# Substitutions in a nanobody modelled against a Treponema DNA polymerase III beta subunit

The starting design was a 117-residue nanobody, posed with its CDR2 loop across a target sequence, possibly a single domain, from DNA polymerase III subunit beta of an unclassified Treponema.

Target: MTLGLTEDDLRYIRDTLARFPEVERAAVFGSRAKGTHKPGSDIDLAIWGESVSFSVVAALRAALQDEGPMPYLVDVVDRSHLEHHDLAGHIDRVGMEVYRRG

Starting nanobody: QVQLAESGGGLVQPGGSLRLSCSASGGDLSLYLMGWYRQAPGKQRELVASIIGRRWGTTNYADSVKGRFTISRDNVEKRVYLEMNNLKPEDTAVYYCNAQRGGVHYWGQGTQVTVSS

Structure prediction before any mutation:
């Protein structure tokens, strides 16, 4: 199981990301990327795209966490416009890419 | 199911500061898109600031308040804050705390902020 997620989970994540043309790529970070997660751990998702906005972040989080079949809580971070350099460094060091457009 | 209550409103002079607090009960605050809205008499309710995310909160601000207002959240104390600095008369409004999940909005009863000489 990649990142402690099933193939169905990963398919849902990718299909959902594909619905947002503003998102160019995405990576899982945090405990799942470090291999320190528990079965119910959150999904921490970083997304890239010049056109990513707060509304994209909010809608994507709702689609992954609230509107779909996965049992996990989801945090979404806009890495392209992130000013928090420690978090950016963490994402860059541990992030495992799960989606790339085109 | 979440219930919200605002506090910290009042009368201040232009250039002054206030800190609004929103207490939440009946839910885990970190699951919601949290926000502050305001409504001046005769105007539509407008978004002031939002915060979303469990651990890595992402914030958003109305253009009219950027650089002056800061939204923050304390998930342990179940509170959302709005720090308002350099207040202007046009900031005069009733301020509402809002929680949103799954298309459902929960509102507090509001707290009055008046900026006047």
């Amino acid at each position: 199981m990649t990142l402690g997620l099933t193939e169905d989970d990963l398919r849902y994540i990718r299909d959902t990301l594909a619905r947002f043309p503003e998102v160019e790529r995405a990576a899982v970070f945090g405990s799942r990327a470090k291999g320190t997660h528990k079965p119910g751990s959150d999904i921490d998702l970083a997304i890239w795209g010049e056109s990513v906005s707060f509304s994209v972040v909010a809608a994507l989080r709702a689609a992954l966490q609230d509107e779909g079949p996965m049992p996990y809580l989801v945090d979404v971070v806009d890495r392209s416009h992130l000013e928090h350099h420690d978090l950016a460094g963490h994402i860059d060091r541990v992030g495992m890419e799960v989606y790339r457009r085109g | 199911q979440v219930q919200l209550a605002e506090s910290g409103g009042g009368l201040v002079q232009p250039g002054g500061s206030l800190r609004l607090s929103c207490s939440a009960s009946g839910g885990d605050l970190s699951l919601y898109l949290m926000g502050w809205y305001r409504q001046a008499p005769g105007k539509q309710r407008e978004l002031v600031a939002s915060i979303i995310g469990r651990r890595w909160g992402t914030t958003n601000y109305a253009d009219s308040v950027k650089g002056r207002f800061t939204i923050s959240r304390d998930n342990v104390e179940k509170r959302v804050y709005l720090e308002m600095n350099n207040l202007k008369p046009e900031d005069t409004a009733v301020y509402y705390c809002n929680a949103q999940r799954g298309g459902v909005h929960y509102w507090g009863q509001g707290t009055q902020v008046t900026v006047s000489s």

Both chains are numbered sequentially, without an antibody numbering scheme. CDR2 lay against the target's helical Phe54 and Arg61 and reached an acidic patch formed by Asp42, Asp44 and Asp75. CDR1 touched target Arg61 and Leu73, while CDR3 paired with target Asp66. All structures and outcomes were computed, and none was tested experimentally. A script chose the changes, each made in the nanobody's best sequence so far, called the parent sequence.

Round 1. Leu31Ile, Ile52Leu and Arg101Thr altered residues that had contacted, respectively, target Leu73, the helix bearing Phe54, Ala58 and Arg61, and Asp66. The variant scored far below the parent sequence and had no reliable pose. Threonine cannot reproduce arginine's salt bridge to Asp66, although the two reshaped hydrophobic residues may also have mattered.

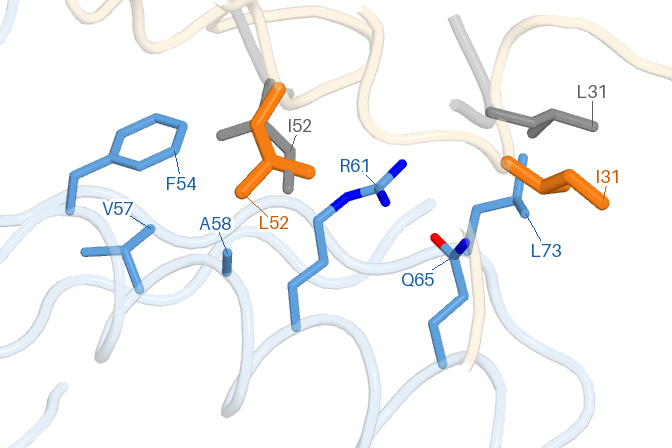
Ile52Leu and Leu31Ile near target Phe54, Arg61 and Leu73, with old side chains gray, new ones orange and target residues blue. In every panel, a dashed line is a polar contact in that particular model; the text goes by what most predictions agree on, which may be fewer bonds.

Round 2. Arg55Lys and Arg101Tyr replaced arginines that had formed salt bridges with target Asp44 and Asp66, respectively. The result fell far below the parent sequence, with no dependable placement. Lysine kept its positive charge whereas tyrosine did not, making position 101 the likelier cause.

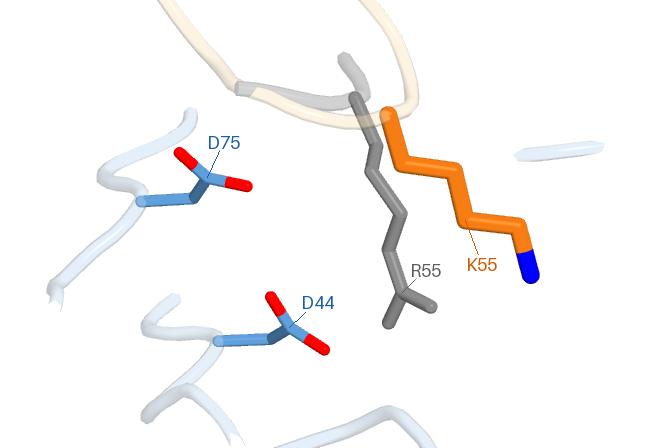
Arg55Lys beside target Asp44 and Asp75.

Round 3. Ile52Leu was combined with Arg54Thr and Gly102Leu. Ile52 had rested on the target helix, Arg54 had contacted target Asp42, Leu73 and Asp75, and Gly102 had grazed target Asp66. This combination also scored far below the parent sequence. Without a credible pose, the effects of shortening residue 54 and altering the other two could not be separated.

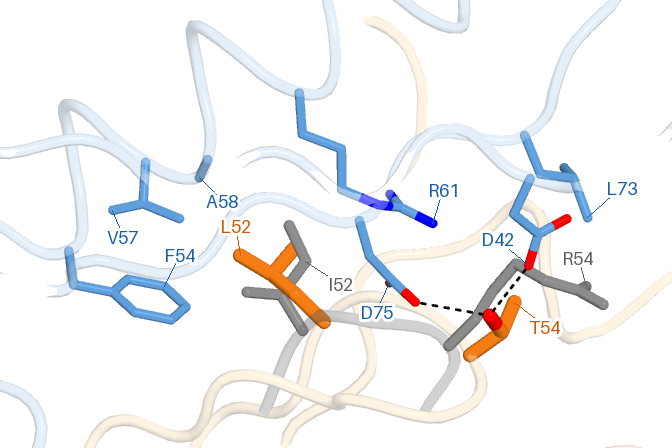
Ile52Leu and Arg54Thr with target Asp42, Phe54, Arg61, Leu73 and Asp75.

Round 4. Ser30Gly changed a residue with a backbone hydrogen bond to target Arg61, and Arg54Leu removed a salt bridge to target Asp42. The variant scored about level with the parent sequence and was not retained. Gly30 kept the bond, which needs no side chain. Leu54 packed against target Asp42, Leu73, Val74 and Asp75, while nanobody Arg55 took over the salt bridge, perhaps compensating for the lost charge.

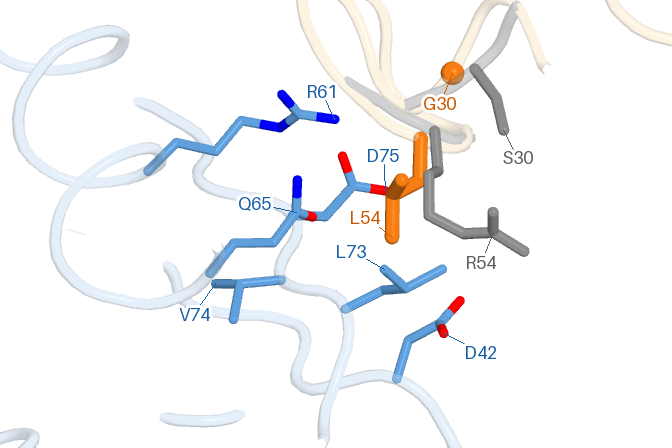
Arg54Leu and Ser30Gly near target Asp42, Arg61, Leu73, Val74 and Asp75.

Round 5. Ile52Val trimmed a side chain on the target helix, and Trp56Tyr replaced the ring lying against target Phe29, Val77 and Leu87. The pair scored above the parent sequence and was carried forward. Val52 still touched target Phe54 and Arg61. Tyr56 kept tryptophan's hydrophobic partners, added packing on target Asp44 and Asp75, and made a backbone hydrogen bond to Asp75. Nanobody Thr58 gained target Val57, while Arg54 lost some packing. A smaller, polar-tipped ring may suit this boundary between hydrophobic and acidic surfaces, though neither change was tested alone.

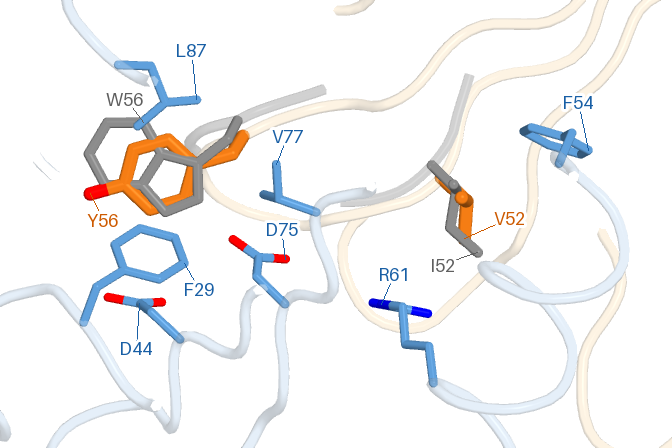
Trp56Tyr and Ile52Val among target Phe29, Asp44, Phe54, Arg61, Asp75, Val77 and Leu87.

Round 6. Arg54Asn and Thr58Ile affected the salt bridge to target Asp42 and the packing on target Phe54 and Val57, respectively. The design scored far below the parent sequence and could not be placed confidently. Since leucine had been tolerated at position 54, lost charge alone seemed an insufficient explanation; asparagine may have packed poorly, or isoleucine may have fitted badly.

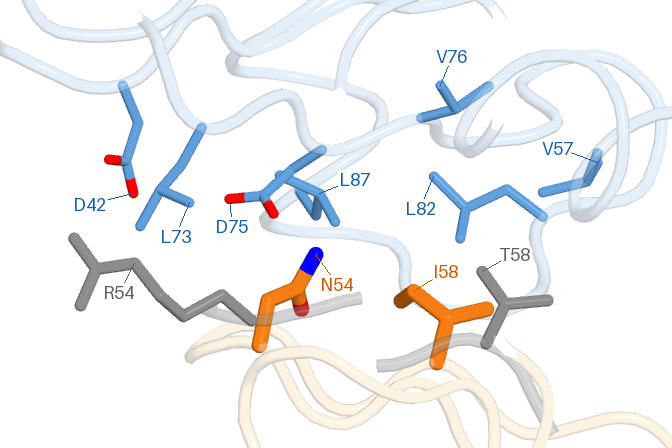
Arg54Asn and Thr58Ile near target Asp42, Val57, Leu73 and Asp75.

Round 7. Gly53Pro, Tyr56Ala and Thr58Ser altered a glycine skimming target Arg61 and Asp75, the ring on target Phe29, Val77 and Leu87, and a contact with the target helix. Together they scored far below the parent sequence. No trustworthy pose emerged, plausibly because alanine left the hydrophobic patch uncovered or proline distorted CDR2.

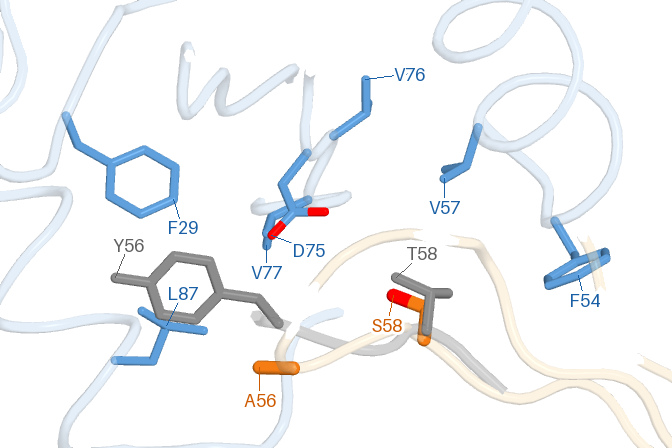
Tyr56Ala and Thr58Ser, laid onto the earlier design's pose, near target Phe29, Phe54, Val57, Val77 and Leu87.

Round 8. Leu31Gly, Arg55Ile and Tyr56Thr replaced residues that had contacted target Leu73, Asp75 and the patch around Phe29, respectively. The variant ended far below the parent sequence, its position uncertain. Losing two large packing side chains and a positive charge near the aspartates could each have contributed.

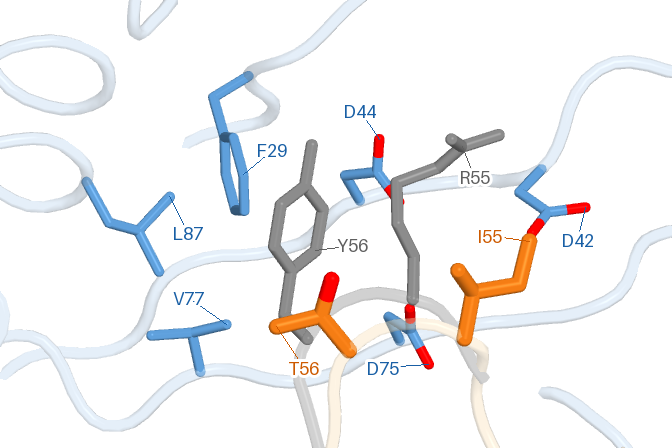
Tyr56Thr and Arg55Ile, laid onto the earlier design's pose, near target Phe29, Asp42, Asp44, Asp75 and Val77.

Round 9. Arg55Lys was paired with Gly102Arg. Arg55 had made a backbone hydrogen bond to target Asp75, and Gly102 had no consistent contact. The variant scored above the parent sequence and replaced it. Lys55 preserved the bond, and Arg102 packed against target Asp66, where extra positive charge was plausibly helpful. Tolerance of lysine here further implicated Arg101Tyr in round 2, although the background differed.

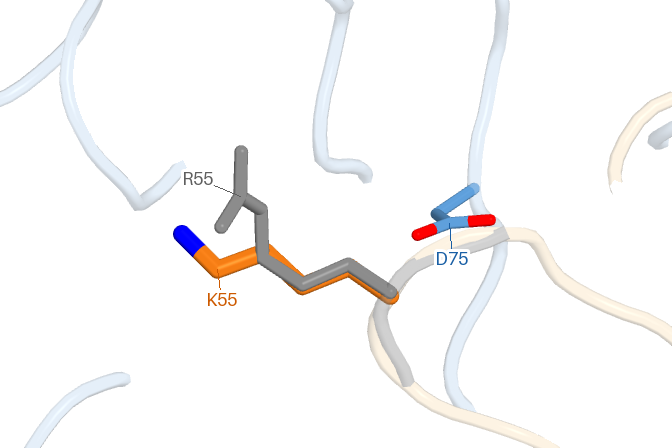
Arg55Lys beside target Asp75.

Round 10. Leu31Tyr enlarged the residue on target Leu73, and Thr59Phe enlarged one that only brushed target Phe54. This design scored below the parent sequence. Neither ring found a new partner, and nanobody Tyr56 lost its backbone bond to target Asp75, suggesting that the added bulk shifted the loop.

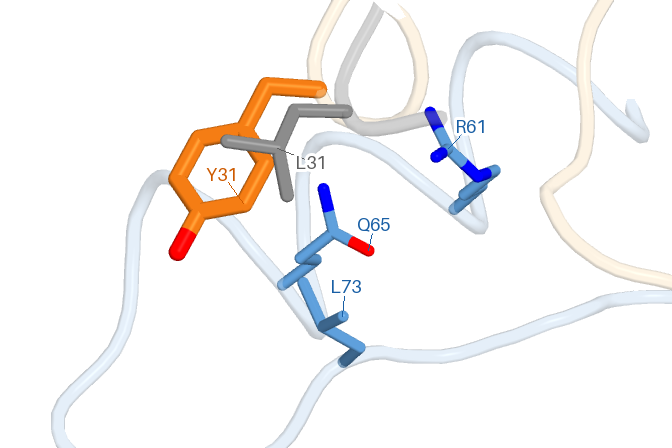
Leu31Tyr near target Arg61, Gln65 and Leu73.

Round 11. Val52Gly removed a side chain lying on the target helix, and Tyr56His changed the ring spanning target Phe29, Asp44, Asp75, Val77 and Leu87. The pair scored far below the parent sequence, without a settled pose. Both changes reduced nonpolar surface, probably depleting two packing sites at once.

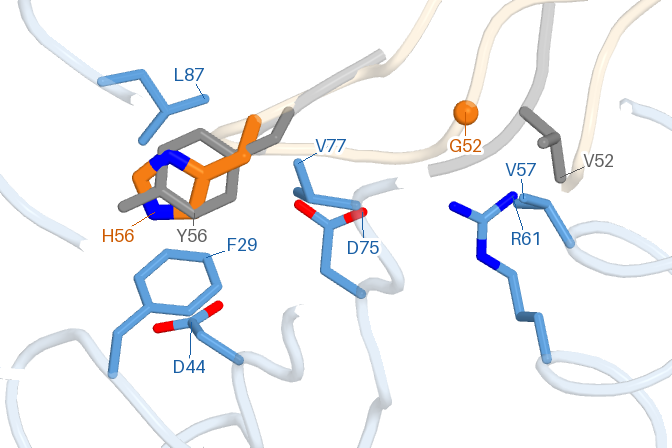
Tyr56His and Val52Gly near target Phe29, Asp44, Arg61, Asp75, Val77 and Leu87.

Round 12. Leu31Gln, Gly53Pro and Thr59Pro changed the contact with target Leu73 and two CDR2 residues at the fringe of the interface. The result was far below the parent sequence, and no reliable complex was predicted. Two prolines may have forced an unsuitable backbone shape, while glutamine offered Leu73 a more polar partner.

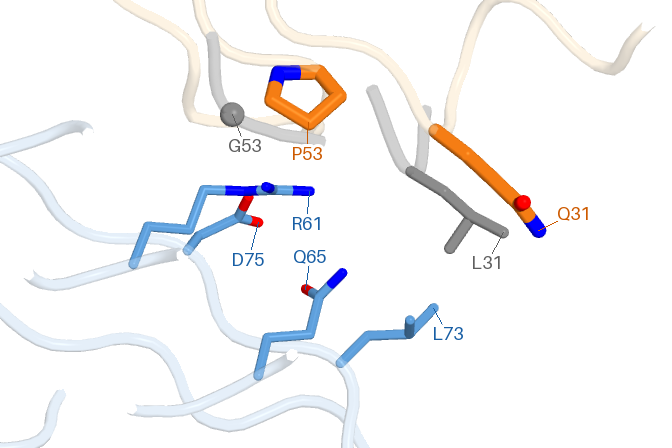
Leu31Gln and Gly53Pro near target Arg61, Gln65, Leu73 and Asp75.

Round 13. Ser30Gly, at the backbone contact with target Arg61, accompanied Tyr56Asn, at the patch around target Phe29. The variant scored far below the parent sequence and lacked a convincing pose. Because Gly30 had been tolerated in round 4, loss of the aromatic ring was the more probable cause.

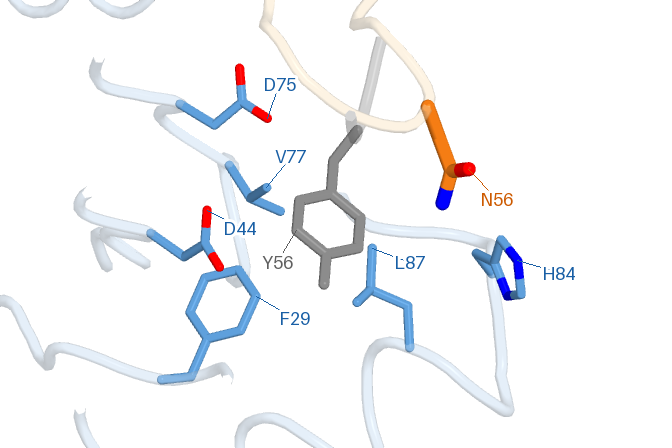
Tyr56Asn, laid onto the earlier design's pose, near target Phe29, Asp44, Asp75, Val77 and Leu87.

Round 14. Leu29Ile, Gly57Pro and Gln100Lys changed one residue in each CDR, none in steady contact with the target. The design scored above the parent sequence and was adopted. The new residues made no steady contacts either, and packing was lost between nanobody Tyr56 and target Asp75 and between nanobody Thr58 and target Val57. The contacts did not explain the gain; stiffening of CDR2 by proline was one untested possibility.

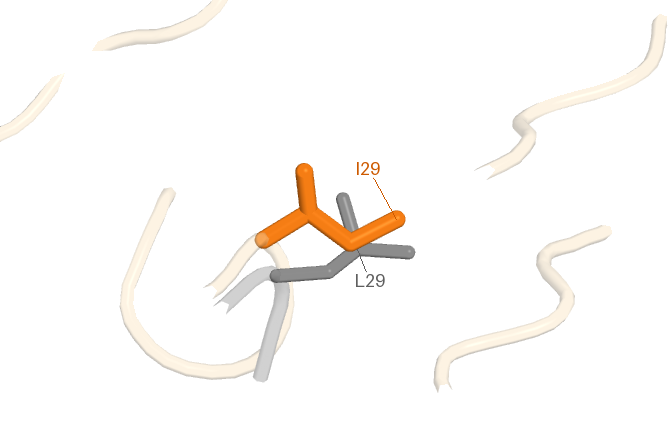
Leu29Ile, with no target residue close enough to be drawn.

Round 15. Gly53Asp added a side chain where glycine had skimmed target Arg61 and Asp75, and Arg102Lys altered the contact with target Asp66. The variant scored far below the parent sequence. Asp53 formed a salt bridge with Arg61 and a hydrogen bond to the target's Val76 backbone, but sat close to the like-charged Asp75. Lys102 kept its contact and nanobody Lys55 gained salt bridges to target Asp42 and Asp44, yet Tyr56 lost its backbone bond. Repulsion and loop displacement probably outweighed the new pairings.

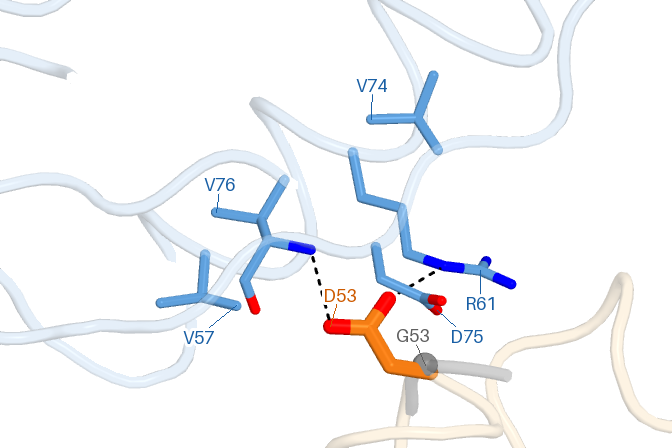
Gly53Asp near target Arg61, Asp75 and Val76.

Round 16. Thr58Phe and Arg102Asn replaced residues packed on target Phe54 and Asp66, respectively. The pair scored below the parent sequence. Phe58 reached target Val57 as well, and nanobody Lys55 gained a salt bridge to target Asp44. However, Asn102 scarcely reached Asp66 and Tyr56 again lost its backbone bond, either of which might account for the decline.

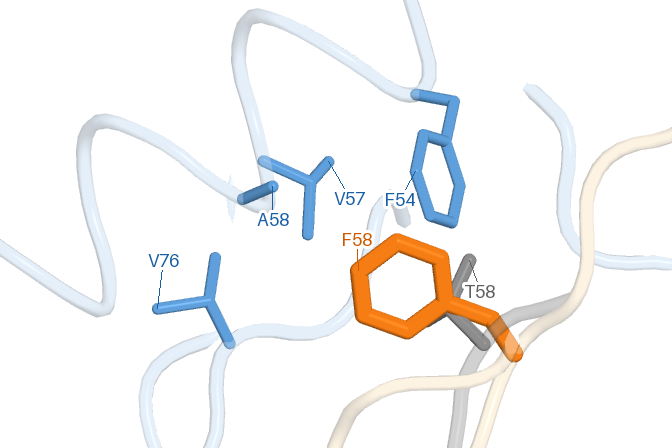
Thr58Phe near target Phe54, Val57, Ala58 and Val76.

The best design came from round 14 and carried Leu29Ile, Ile52Val, Arg55Lys, Trp56Tyr, Gly57Pro, Gln100Lys and Gly102Arg. It scored far above the starting design, with a confidently predicted interface.

Final nanobody: QVQLAESGGGLVQPGGSLRLSCSASGGDISLYLMGWYRQAPGKQRELVASIVGRKYPTTNYADSVKGRFTISRDNVEKRVYLEMNNLKPEDTAVYYCNAKRRGVHYWGQGTQVTVSS

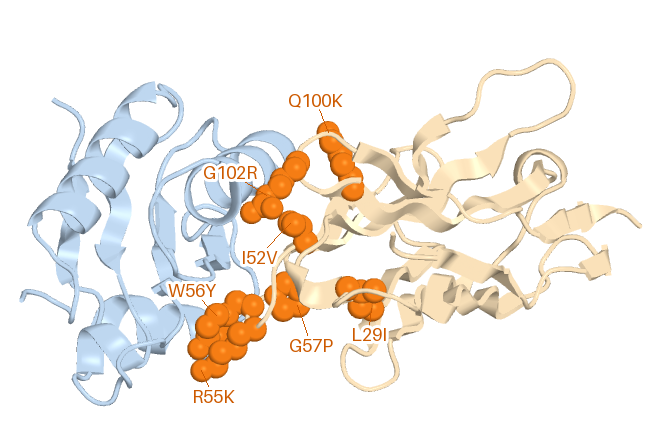
The final complex, with the target pale blue, the nanobody pale orange and side chains differing from the start as orange spheres.

The predictions favored a large aromatic residue at nanobody position 56, with tyrosine covering target Phe29, Val77 and Leu87, and backbone hydrogen bonds from positions 54 to 56 to target Asp75. Around target Phe54 they favored compact Val52 and Thr58, supported by the unvaried Leu33, Ser50 and Asn60, while Leu31 covered target Leu73. Positive side chains suited the acidic surfaces: Arg54 and Lys55 near target Asp42 and Asp75, although leucine was tolerated at 54, and Arg101 and Arg102 at target Asp66. Although always tested alongside other changes, the features to avoid appeared to be smaller or nonaromatic residues at 56, aspartate or proline in place of Gly53, loss of positive charge at 101 or 102, and added bulk that accompanied loss of the Tyr56 backbone bond.